The target is a DUF3168 domain-containing protein from Eubacteriales: MFDPFNRVFTIVKRKIYPECNNAGTTTDGSPPAFPYAGFRQLDNATTADDLENNENAVNSVIEITTYSNKNLTEAKQIAALASDAMRELGYRRTGPFTPQNAADTNIYRVIYRFNRVIGAGEEL

The starting binder is a nanobody, numbered sequentially along its chain: QLQLVESGGGLVQAGGSMRLSCAASGTISNYEMGWHRQAPGKQRELVAKIWDDLTYYDDSVKGRFTISRDNTKNTVYLQMNSLKVEDTAVYYCAATDGWGFGPYYWGQGTQVTVSS

Predicted structure:
């Protein structure tokens, strides 16, 4: 089964590295050094394109969360770089979600989600 | 389990140069490799790191230190130029998985002492 997640992670990590050199595909609740970016695959399900009788497409859904302990502007700047890279990879962004801080936390984050339907034989 | 062994530390006069080496027990091409340092009574701090062909340097060493890797020798280097007394520390080689926020593997450390 085609799964673009690891390739997307590698490409986006390279693009954000000058501004954010801590990126990973899993967090266990112990944050790395700030700033950092977390990558999650939310979906890679086979999708029907039954107008052409093709069922070899996947709906790739990836979430990227950027974290700063300084300010929201830093998290937003890193997220913009990640979003530009995802757009170059043909993904469509769903809007940002910035959770309210818990009391006394100085953790600022931006959450973006991206999707692309990727047909069999397409390359990233 | 990746094992790391540092070498090349010692005494050097301020303004001098020194090259540290870190030999790994296995393939390092998929790891993010780095150098950290710890002065007495201070916390261990990141000095430089390298992932693939991308490098990062702490502002205190930018322009003076160069990290590099030789994947065929499973070795990482730290070239330190224009050394200052404040660079005196134990220098540790570190490795972590380039795909996640997994645990760090650490070397034993090598002492660098910069005299005025």
């Amino acid at each position: 089964m085609f799964d673009p997640f690891n390739r997307v992670f590698t490409i986006v990590k390279r693009k954000i590295y000058p501004e954010c050199n801590n990126a990973g595909t899993t967090t266990d609740g112990s944050p790395p050094a700030f700033p950092y970016a977390g990558f999650r695959q939310l979906d890679n399900a086979t999708t029907a394109d039954d107008l052409e009788n093709n069922e070899n497409a996947v709906n790739s859904v990836i979430e990227i969360t950027t974290y700063s302990n300084k300010n929201l502007t830093e998290a937003k700047q890193i997220a913009a770089l990640a979003s530009d890279a995802m757009r170059e990879l043909g993904y469509r962004r769903t809007g940002p979600f910035t959770p309210q801080n818990a009391a006394d936390t100085n953790i600022y984050r931006v959450i973006y989600r991206f999707n692309r339907v990727i047909g069999a034989g397409e390359e990233l | 389990q990746l094992q790391l062994v540092e070498s090349g530390g010692g005494l050097v006069q301020a303004g001098g140069s020194m090259r540290l080496s870190c030999a790994a027990s296995g393939t390092i091409s998929n790891y993010e490799m780095g150098w950290h340092r710890q002065a007495p009574g201070k916390q261990r701090e990141l000095v430089a790191k390298i992932w693939d062909d991308l490098t990062y340097y702490d502002d205190s060493v930018k322009g003076r230190f160069t990290i590099s890797r030789d994947n065929t020798k499973n070795t990482v280097y730290l070239q330190m130029n224009s050394l200052k007394v404040e660079d005196t520390a134990v220098y540790y080689c570190a490795a972590t998985d380039g795909w996640g926020f997994g645990p760090y593997y650490w070397g034993q450390g090598t002492q660098v002492t910069v005299s005025s």

Every structure and effect on binding reported here comes from computation, not experiment.

## Candidate 1

Predicted affinity after L to I at position 54 and G to P at position 100 stands far below that of the starting design, which remains the baseline. In that design, binder L54 in CDR2 rests against target R14 and Y17, while binder G100 in CDR3 grazes target G24 and T25. The candidate has no reliable pose, so its contacts are unknown. Proline may restrict a backbone that needs to bend, or isoleucine's earlier branch may fit poorly against the target helix.

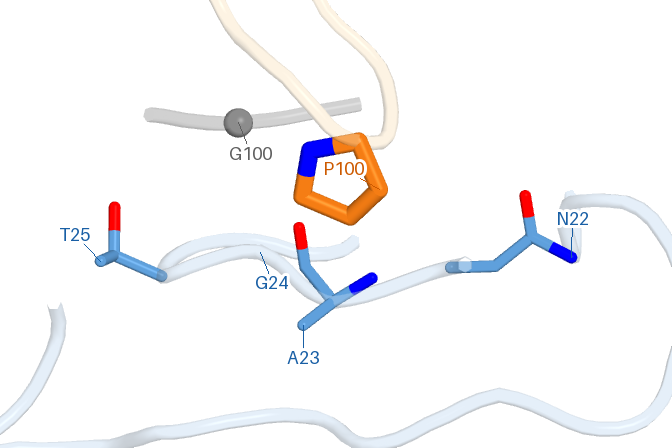
G to P at position 100, overlaid on the baseline pose near target N22, A23, G24 and T25, with the old side chain gray, the new orange and target residues blue. Throughout, dashed lines are the polar contacts of just the one model drawn; only those that persist from model to model count as bonds in the text.

## Candidate 2

With G to Q at position 98 and F to S at position 101, modelled binding outperforms the baseline. Binder Q98 keeps the backbone hydrogen bond that glycine makes to target K13. Binder F101 lies against target A23, G24, P32 and Y36, whereas serine only brushes T25 and T26. Binder K49 also loses a hydrogen bond to target N21.

These contacts do not explain the gain, though replacing a flexible glycine could steady CDR3. Both substitutions enter the baseline.

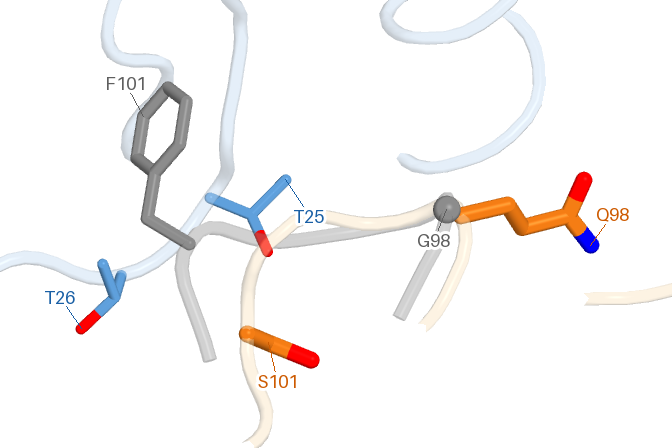
F to S at position 101 and G to Q at position 98 near target T25 and T26, with the old binder overlaid on the new pose.

## Candidate 3

Changing D to Q at position 52 and W to Y at position 99 is predicted to tighten binding over the baseline. At binder position 52, a salt bridge with target R14 becomes a hydrogen bond, while binder D53 still supplies a negative charge. Binder Y99, like tryptophan, sits against target N6 and F9 and makes backbone hydrogen bonds with T25. A smaller aromatic ring therefore seems sufficient, although neither substitution can be credited alone. Both are carried forward.

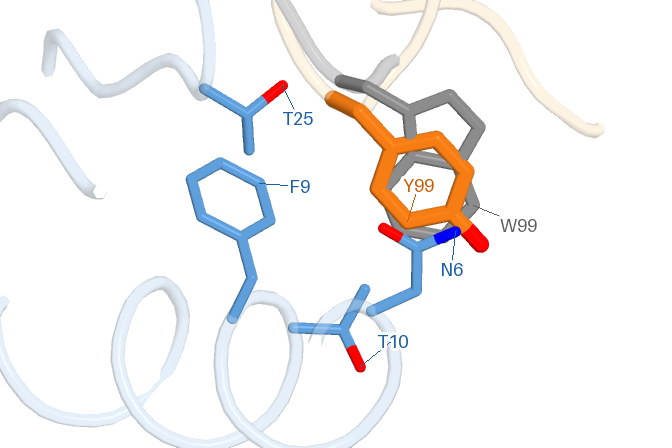
W to Y at position 99, beside target N6, F9, T10 and T25.

## Candidate 4

Computed affinity after Y to H at position 56 and Y to V at position 99 falls far below the baseline's, so neither is kept. Binder Y56 normally leans on target N21, and binder Y99 on target N6 and F9. No dependable pose emerges for the candidate. Valine may be too short to replace a ring against F9, and histidine offers N21 a smaller, more polar surface.

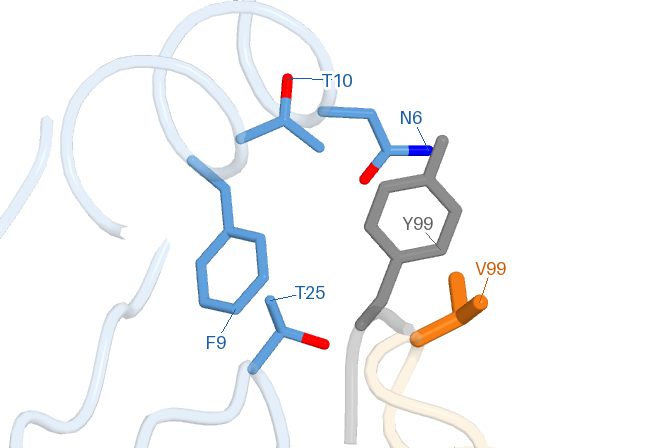
Y to V at position 99, overlaid on the baseline pose near target N6, F9, T10 and T25.

## Candidate 5

The candidate with D to P at position 53 and Y to G at position 99 greatly underperforms the baseline in predicted binding and is dropped. Its placement is uncertain, but proline cannot reproduce the salt bridge from binder D53 to target R14. Glycine retains the backbone groups that bond to target T25, yet has no side chain to cover N6 and F9. Either loss could matter.

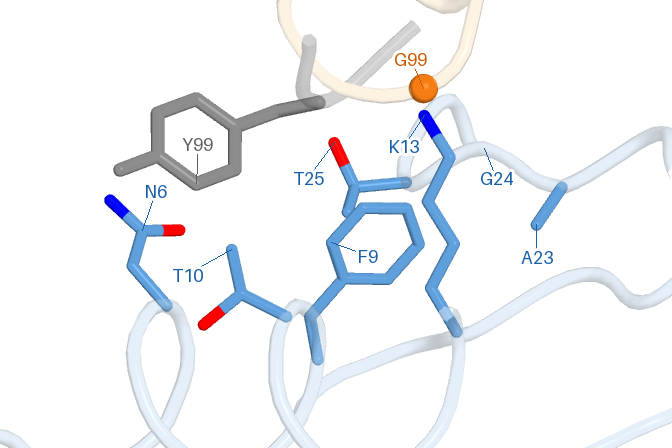
Y to G at position 99, overlaid on the baseline pose near target N6, F9, K13 and T25.

## Candidate 6

Substituting D to Y at position 53 and T to Y at position 55 is expected to make binding far looser, and the baseline stays. There, binder D53 pairs with target R14, while binder T55 scarcely reaches target Y17. The candidate cannot be placed reliably. With binder position 52 already neutral, losing D53 removes the remaining salt bridge to R14, and the added rings may also crowd CDR2.

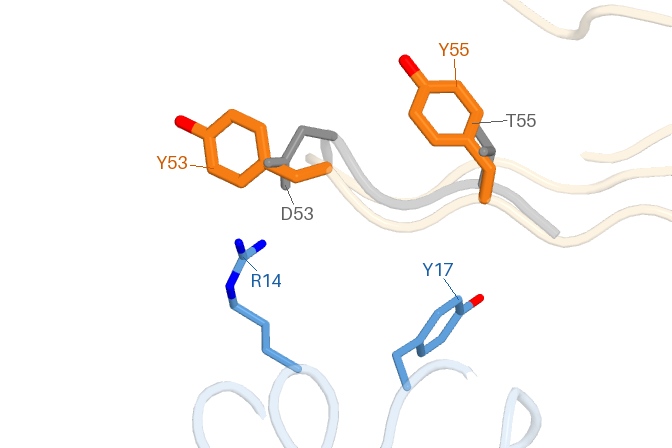
D to Y at position 53 and T to Y at position 55, overlaid on the baseline pose near target R14 and Y17.

## Candidate 7

Modelled affinity after L to T at position 54 and G to L at position 100 lies far below the baseline's, and the pair is discarded. There is no trustworthy pose to inspect. Threonine is shorter and more polar than binder L54, so it may cover target R14 and Y17 poorly. Leucine adds bulk where binder G100 skims target G24, T25 and T26. This comparison cannot separate the two effects.

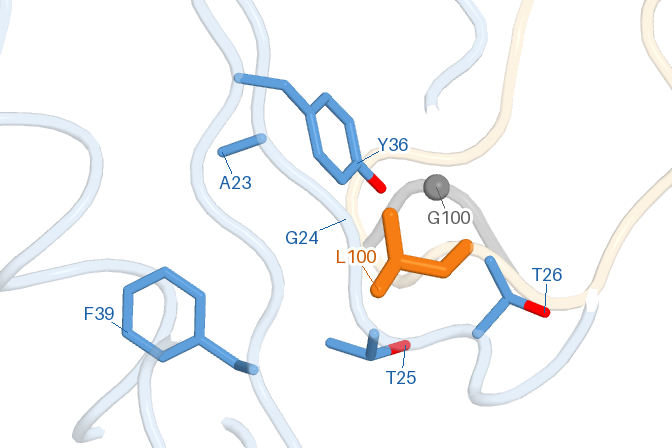
G to L at position 100, overlaid on the baseline pose near target A23, G24, T25, T26 and Y36.

## Candidate 8

With K to H at position 49 and Q to L at position 98, computed binding trails the baseline by a wide margin, so neither is adopted. Binder K49 lies against target N21 and hydrogen bonds to its backbone and to N22. Binder Q98 has a backbone hydrogen bond to target K13. The new contacts are unresolved, but histidine plausibly lacks the reach of lysine's long, amine-tipped side chain.

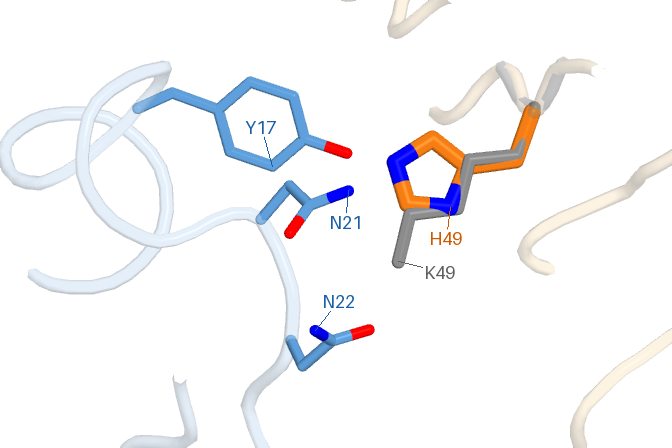
K to H at position 49, overlaid on the baseline pose near target Y17, N21 and N22.

## Candidate 9

For Y to R at position 56 and Q to L at position 98, the prediction is much looser binding, leaving the baseline unchanged. No convincing pose is found. Arginine replaces the ring against target N21 with a flexible, charged chain. Leucine could in principle keep the backbone bond to target K13, so its presence in both this candidate and the previous one raises suspicion without establishing a cause.

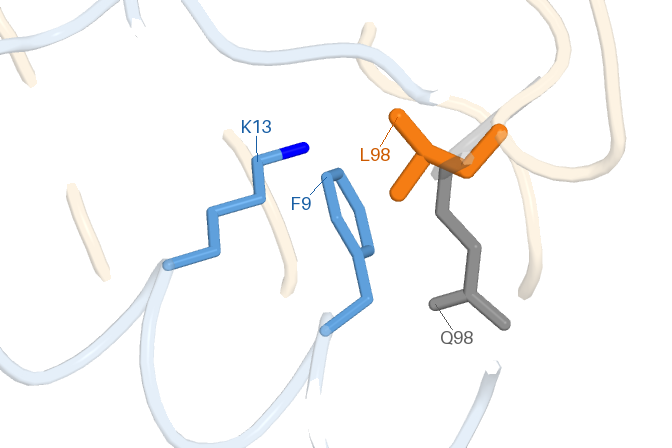
Q to L at position 98, overlaid on the baseline pose near target F9 and K13.

## Candidate 10

Expected affinity after W to Y at position 51 and Q to L at position 52 stands far below the baseline's, and both are set aside. Binder W51 spans target T10, K13 and R14 along the helix, and binder Q52 hydrogen bonds to R14. Without a reliable new pose, chemistry suggests two costs: tyrosine covers less surface than tryptophan, and leucine's side chain cannot form hydrogen bonds.

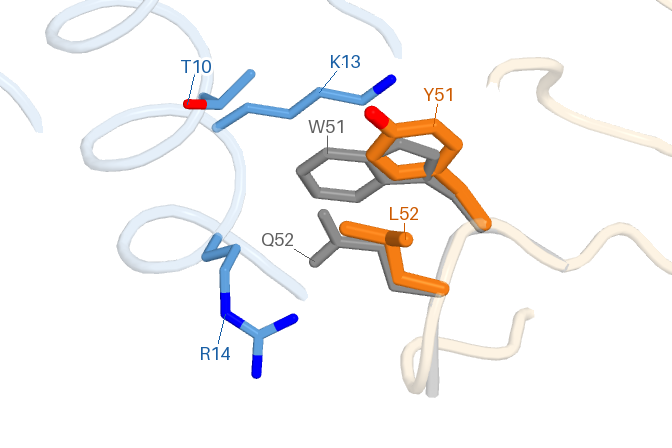
W to Y at position 51 and Q to L at position 52, overlaid on the baseline pose near target T10, K13 and R14.

## Candidate 11

The candidate with Q to G at position 98 and S to F at position 101 greatly underperforms the baseline in modelled binding and is not kept. Both substitutions restore starting residues. Binder G98 retains the backbone bond to target K13, and binder F101 presses on target T25 and T26, where serine only grazes T25.

More contact thus need not improve a prediction. The ring does not regain its original seat against target P32 and Y36, and glycine may leave CDR3 too flexible.

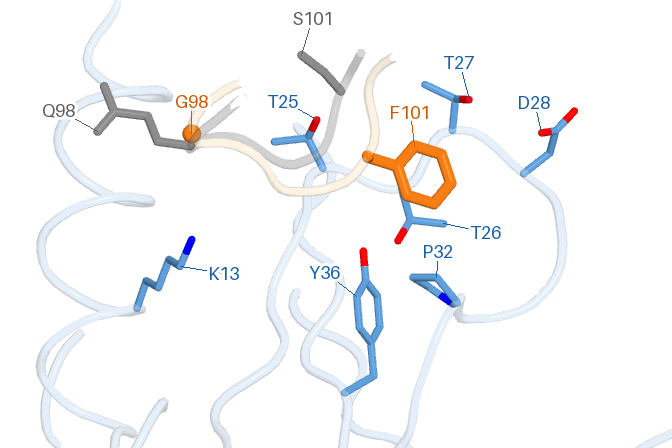
Q to G at position 98 and S to F at position 101, with target K13, T25, T26, P32 and Y36.

## Candidate 12

Changing K to F at position 49 and W to Y at position 51 is predicted to loosen binding greatly, so the baseline holds. The candidate's pose is undetermined. Phenylalanine cannot supply lysine's hydrogen bonds to target N21 and N22, and tyrosine may cover target T10, K13 and R14 less fully than tryptophan. The pair could weaken the hold on both loop and helix.

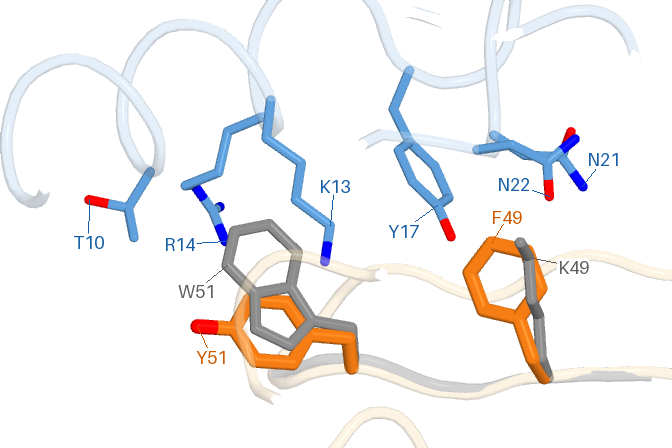
W to Y at position 51 and K to F at position 49, overlaid on the baseline pose near target T10, K13, R14, N21 and N22.

## Candidate 13

Computed affinity after E to W at position 32 and T to L at position 55 drops far below the baseline's, and neither is retained. In the baseline, binder E32 in CDR1 forms a salt bridge with target K13, while binder T55 has little contact with target Y17. No credible pose results. Exchanging a charge partner for a bulky neutral ring is a plausible cause, though leucine may contribute.

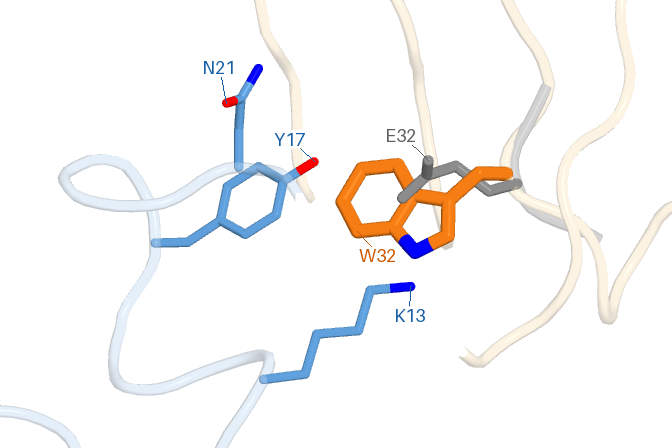
E to W at position 32, overlaid on the baseline pose near target K13, Y17 and N21.

## Candidate 14

With W to Y at position 51 and Y to R at position 99, predicted binding falls far short of the baseline, which stays in place. Both binder positions face the target helix, with W51 on T10, K13 and R14, and Y99 on N6 and F9. The new arrangement is uncertain, but shrinking one ring and replacing the other with a positive charge probably suits this already basic helix poorly.

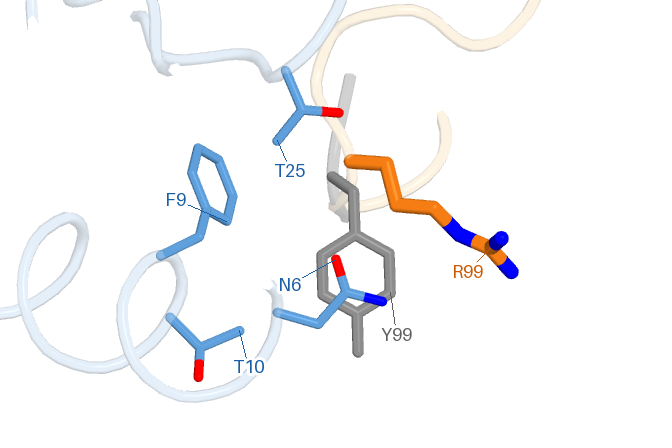
Y to R at position 99, overlaid on the baseline pose near target N6, F9, T10 and T25.

## Candidate 15

Substituting Y to F at position 56 and Y to N at position 99 is expected to give much looser binding than the baseline, and the pair is dropped. Binder F56 still rests on target N21. Binder N99 keeps the backbone bonds to target T25 and contact with F9, but loses N6, and the pose shifts. This suggests that position 99 needs side-chain coverage as well as backbone bonds, although the hydroxyl lost at position 56 could also matter.

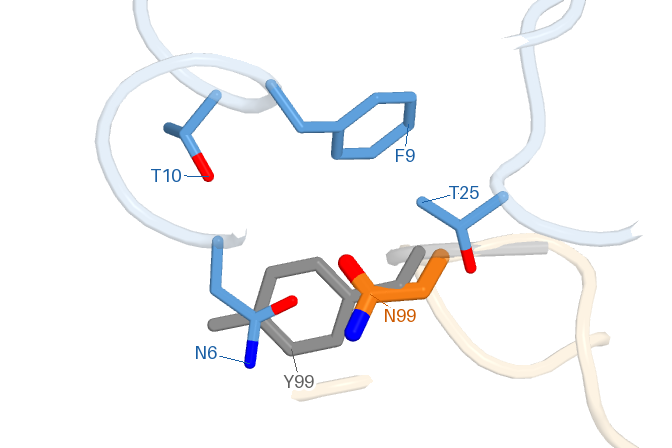
Y to N at position 99, beside target N6, F9, T10 and T25.

## Candidate 16

Modelled affinity after Q to D at position 52 and Y to N at position 99 sits far below the baseline's, so neither goes forward. The candidate lacks a dependable pose. Aspartate replaces a hydrogen bond donor and acceptor beside target R14, but pairs with that arginine in the starting design. Suspicion therefore falls more on removing the ring against target N6 and F9.

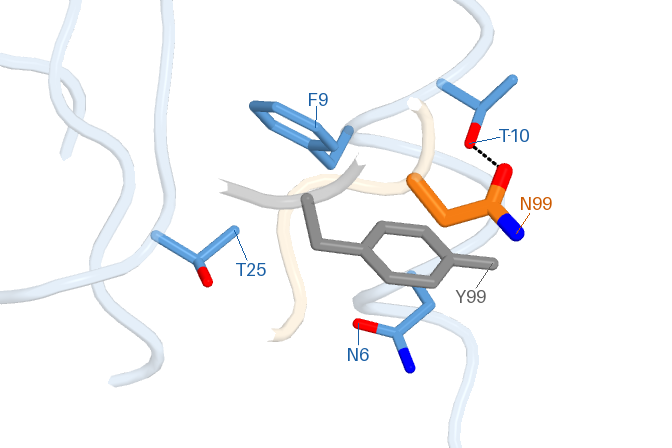
Y to N at position 99, with target N6, F9, T10 and T25.

## Candidate 17

For E to W at position 32 and G to Y at position 100, binding is computed to be far looser, and the baseline is unchanged. The new contacts cannot be assigned. Tryptophan removes the charge that pairs with target K13, while tyrosine puts a rigid ring where glycine skims target G24, T25 and T26. Lost charge pairing, crowding or both may be responsible.

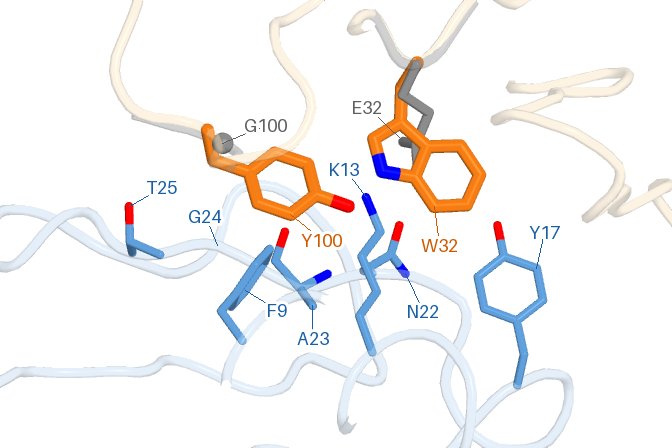
G to Y at position 100 and E to W at position 32, overlaid on the baseline pose near target K13, Y17, G24 and T25.

## Candidate 18

With G to L at position 100 and S to F at position 101, predicted binding outperforms the baseline, and both are kept. Binder L100 only brushes target A23, G24, T25 and T27. Binder F101, however, replaces serine's glancing contact with broad packing against target N22, A23, G24, T25, P32, Y36 and G38. Elsewhere, binder K49 regains a hydrogen bond to target N21 and binder W51 regains contact with target Y17, while binder E32 loses its salt bridge with target K13.

Each substitution also appears in a much poorer pairing, in candidates 7 and 11 respectively. Leucine may shape CDR3 so that the ring seats well, but neither substitution is tested alone.

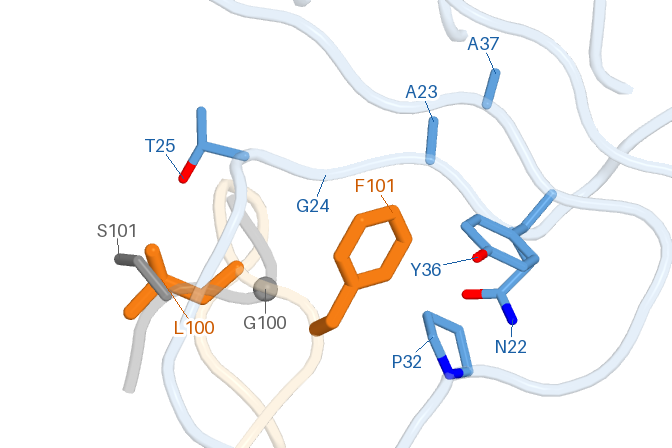
S to F at position 101 and G to L at position 100 near target N22, A23, G24, T25, P32 and Y36, with the old binder overlaid on the new pose.

## What the predictions favor

Candidate 18 is the best design overall: QLQLVESGGGLVQAGGSMRLSCAASGTISNYEMGWHRQAPGKQRELVAKIWQDLTYYDDSVKGRFTISRDNTKNTVYLQMNSLKVEDTAVYYCAATDQYLFGPYYWGQGTQVTVSS

It differs from the start by D to Q at position 52, G to Q at position 98, W to Y at position 99 and G to L at position 100. Its predicted binding is far better than the starting design's, and its interface is modelled with confidence.

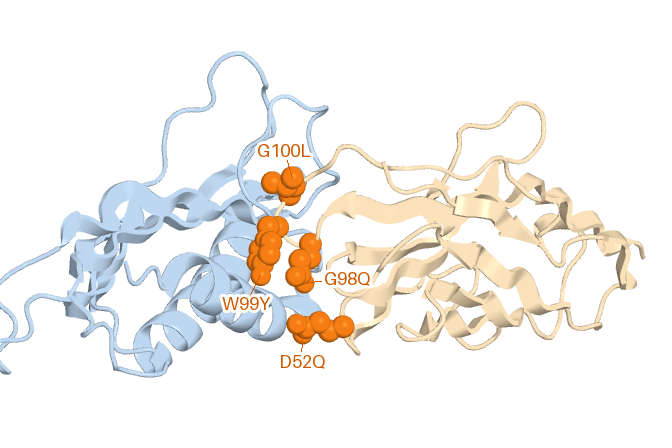
The whole final complex, with the target pale blue, the binder pale orange and side chains that differ from the start as orange spheres.

Along the target helix, the predictions favor broad aromatic and nonpolar surfaces. Binder W51 covers target T10, K13, R14 and Y17, with binder L54 alongside on R14 and Y17. An aromatic residue at binder position 99 covers target N6 and F9 while its backbone bonds to T25. Polar partners complete this face: binder Q52 and acidic D53 engage target R14, binder E32 hydrogen bonds to target Y17, and binder Q98 makes a backbone bond to target K13.

At the target's loops and strand, they favor a long hydrogen bond donor and a ring, binder K49 and Y56, against target N21. They also favor binder F101 reaching across to target P32, Y36 and G38, in a CDR3 that carries Q98 and L100.

The predictions argue against nonaromatic residues at binder position 99, shrinking W51, replacing L54, removing the charges of E32, K49 or D53, and placing proline or tyrosine at position 100. Because every candidate changes two residues, these cautions are inferences from pairs, and a side chain's value can depend on its neighbors.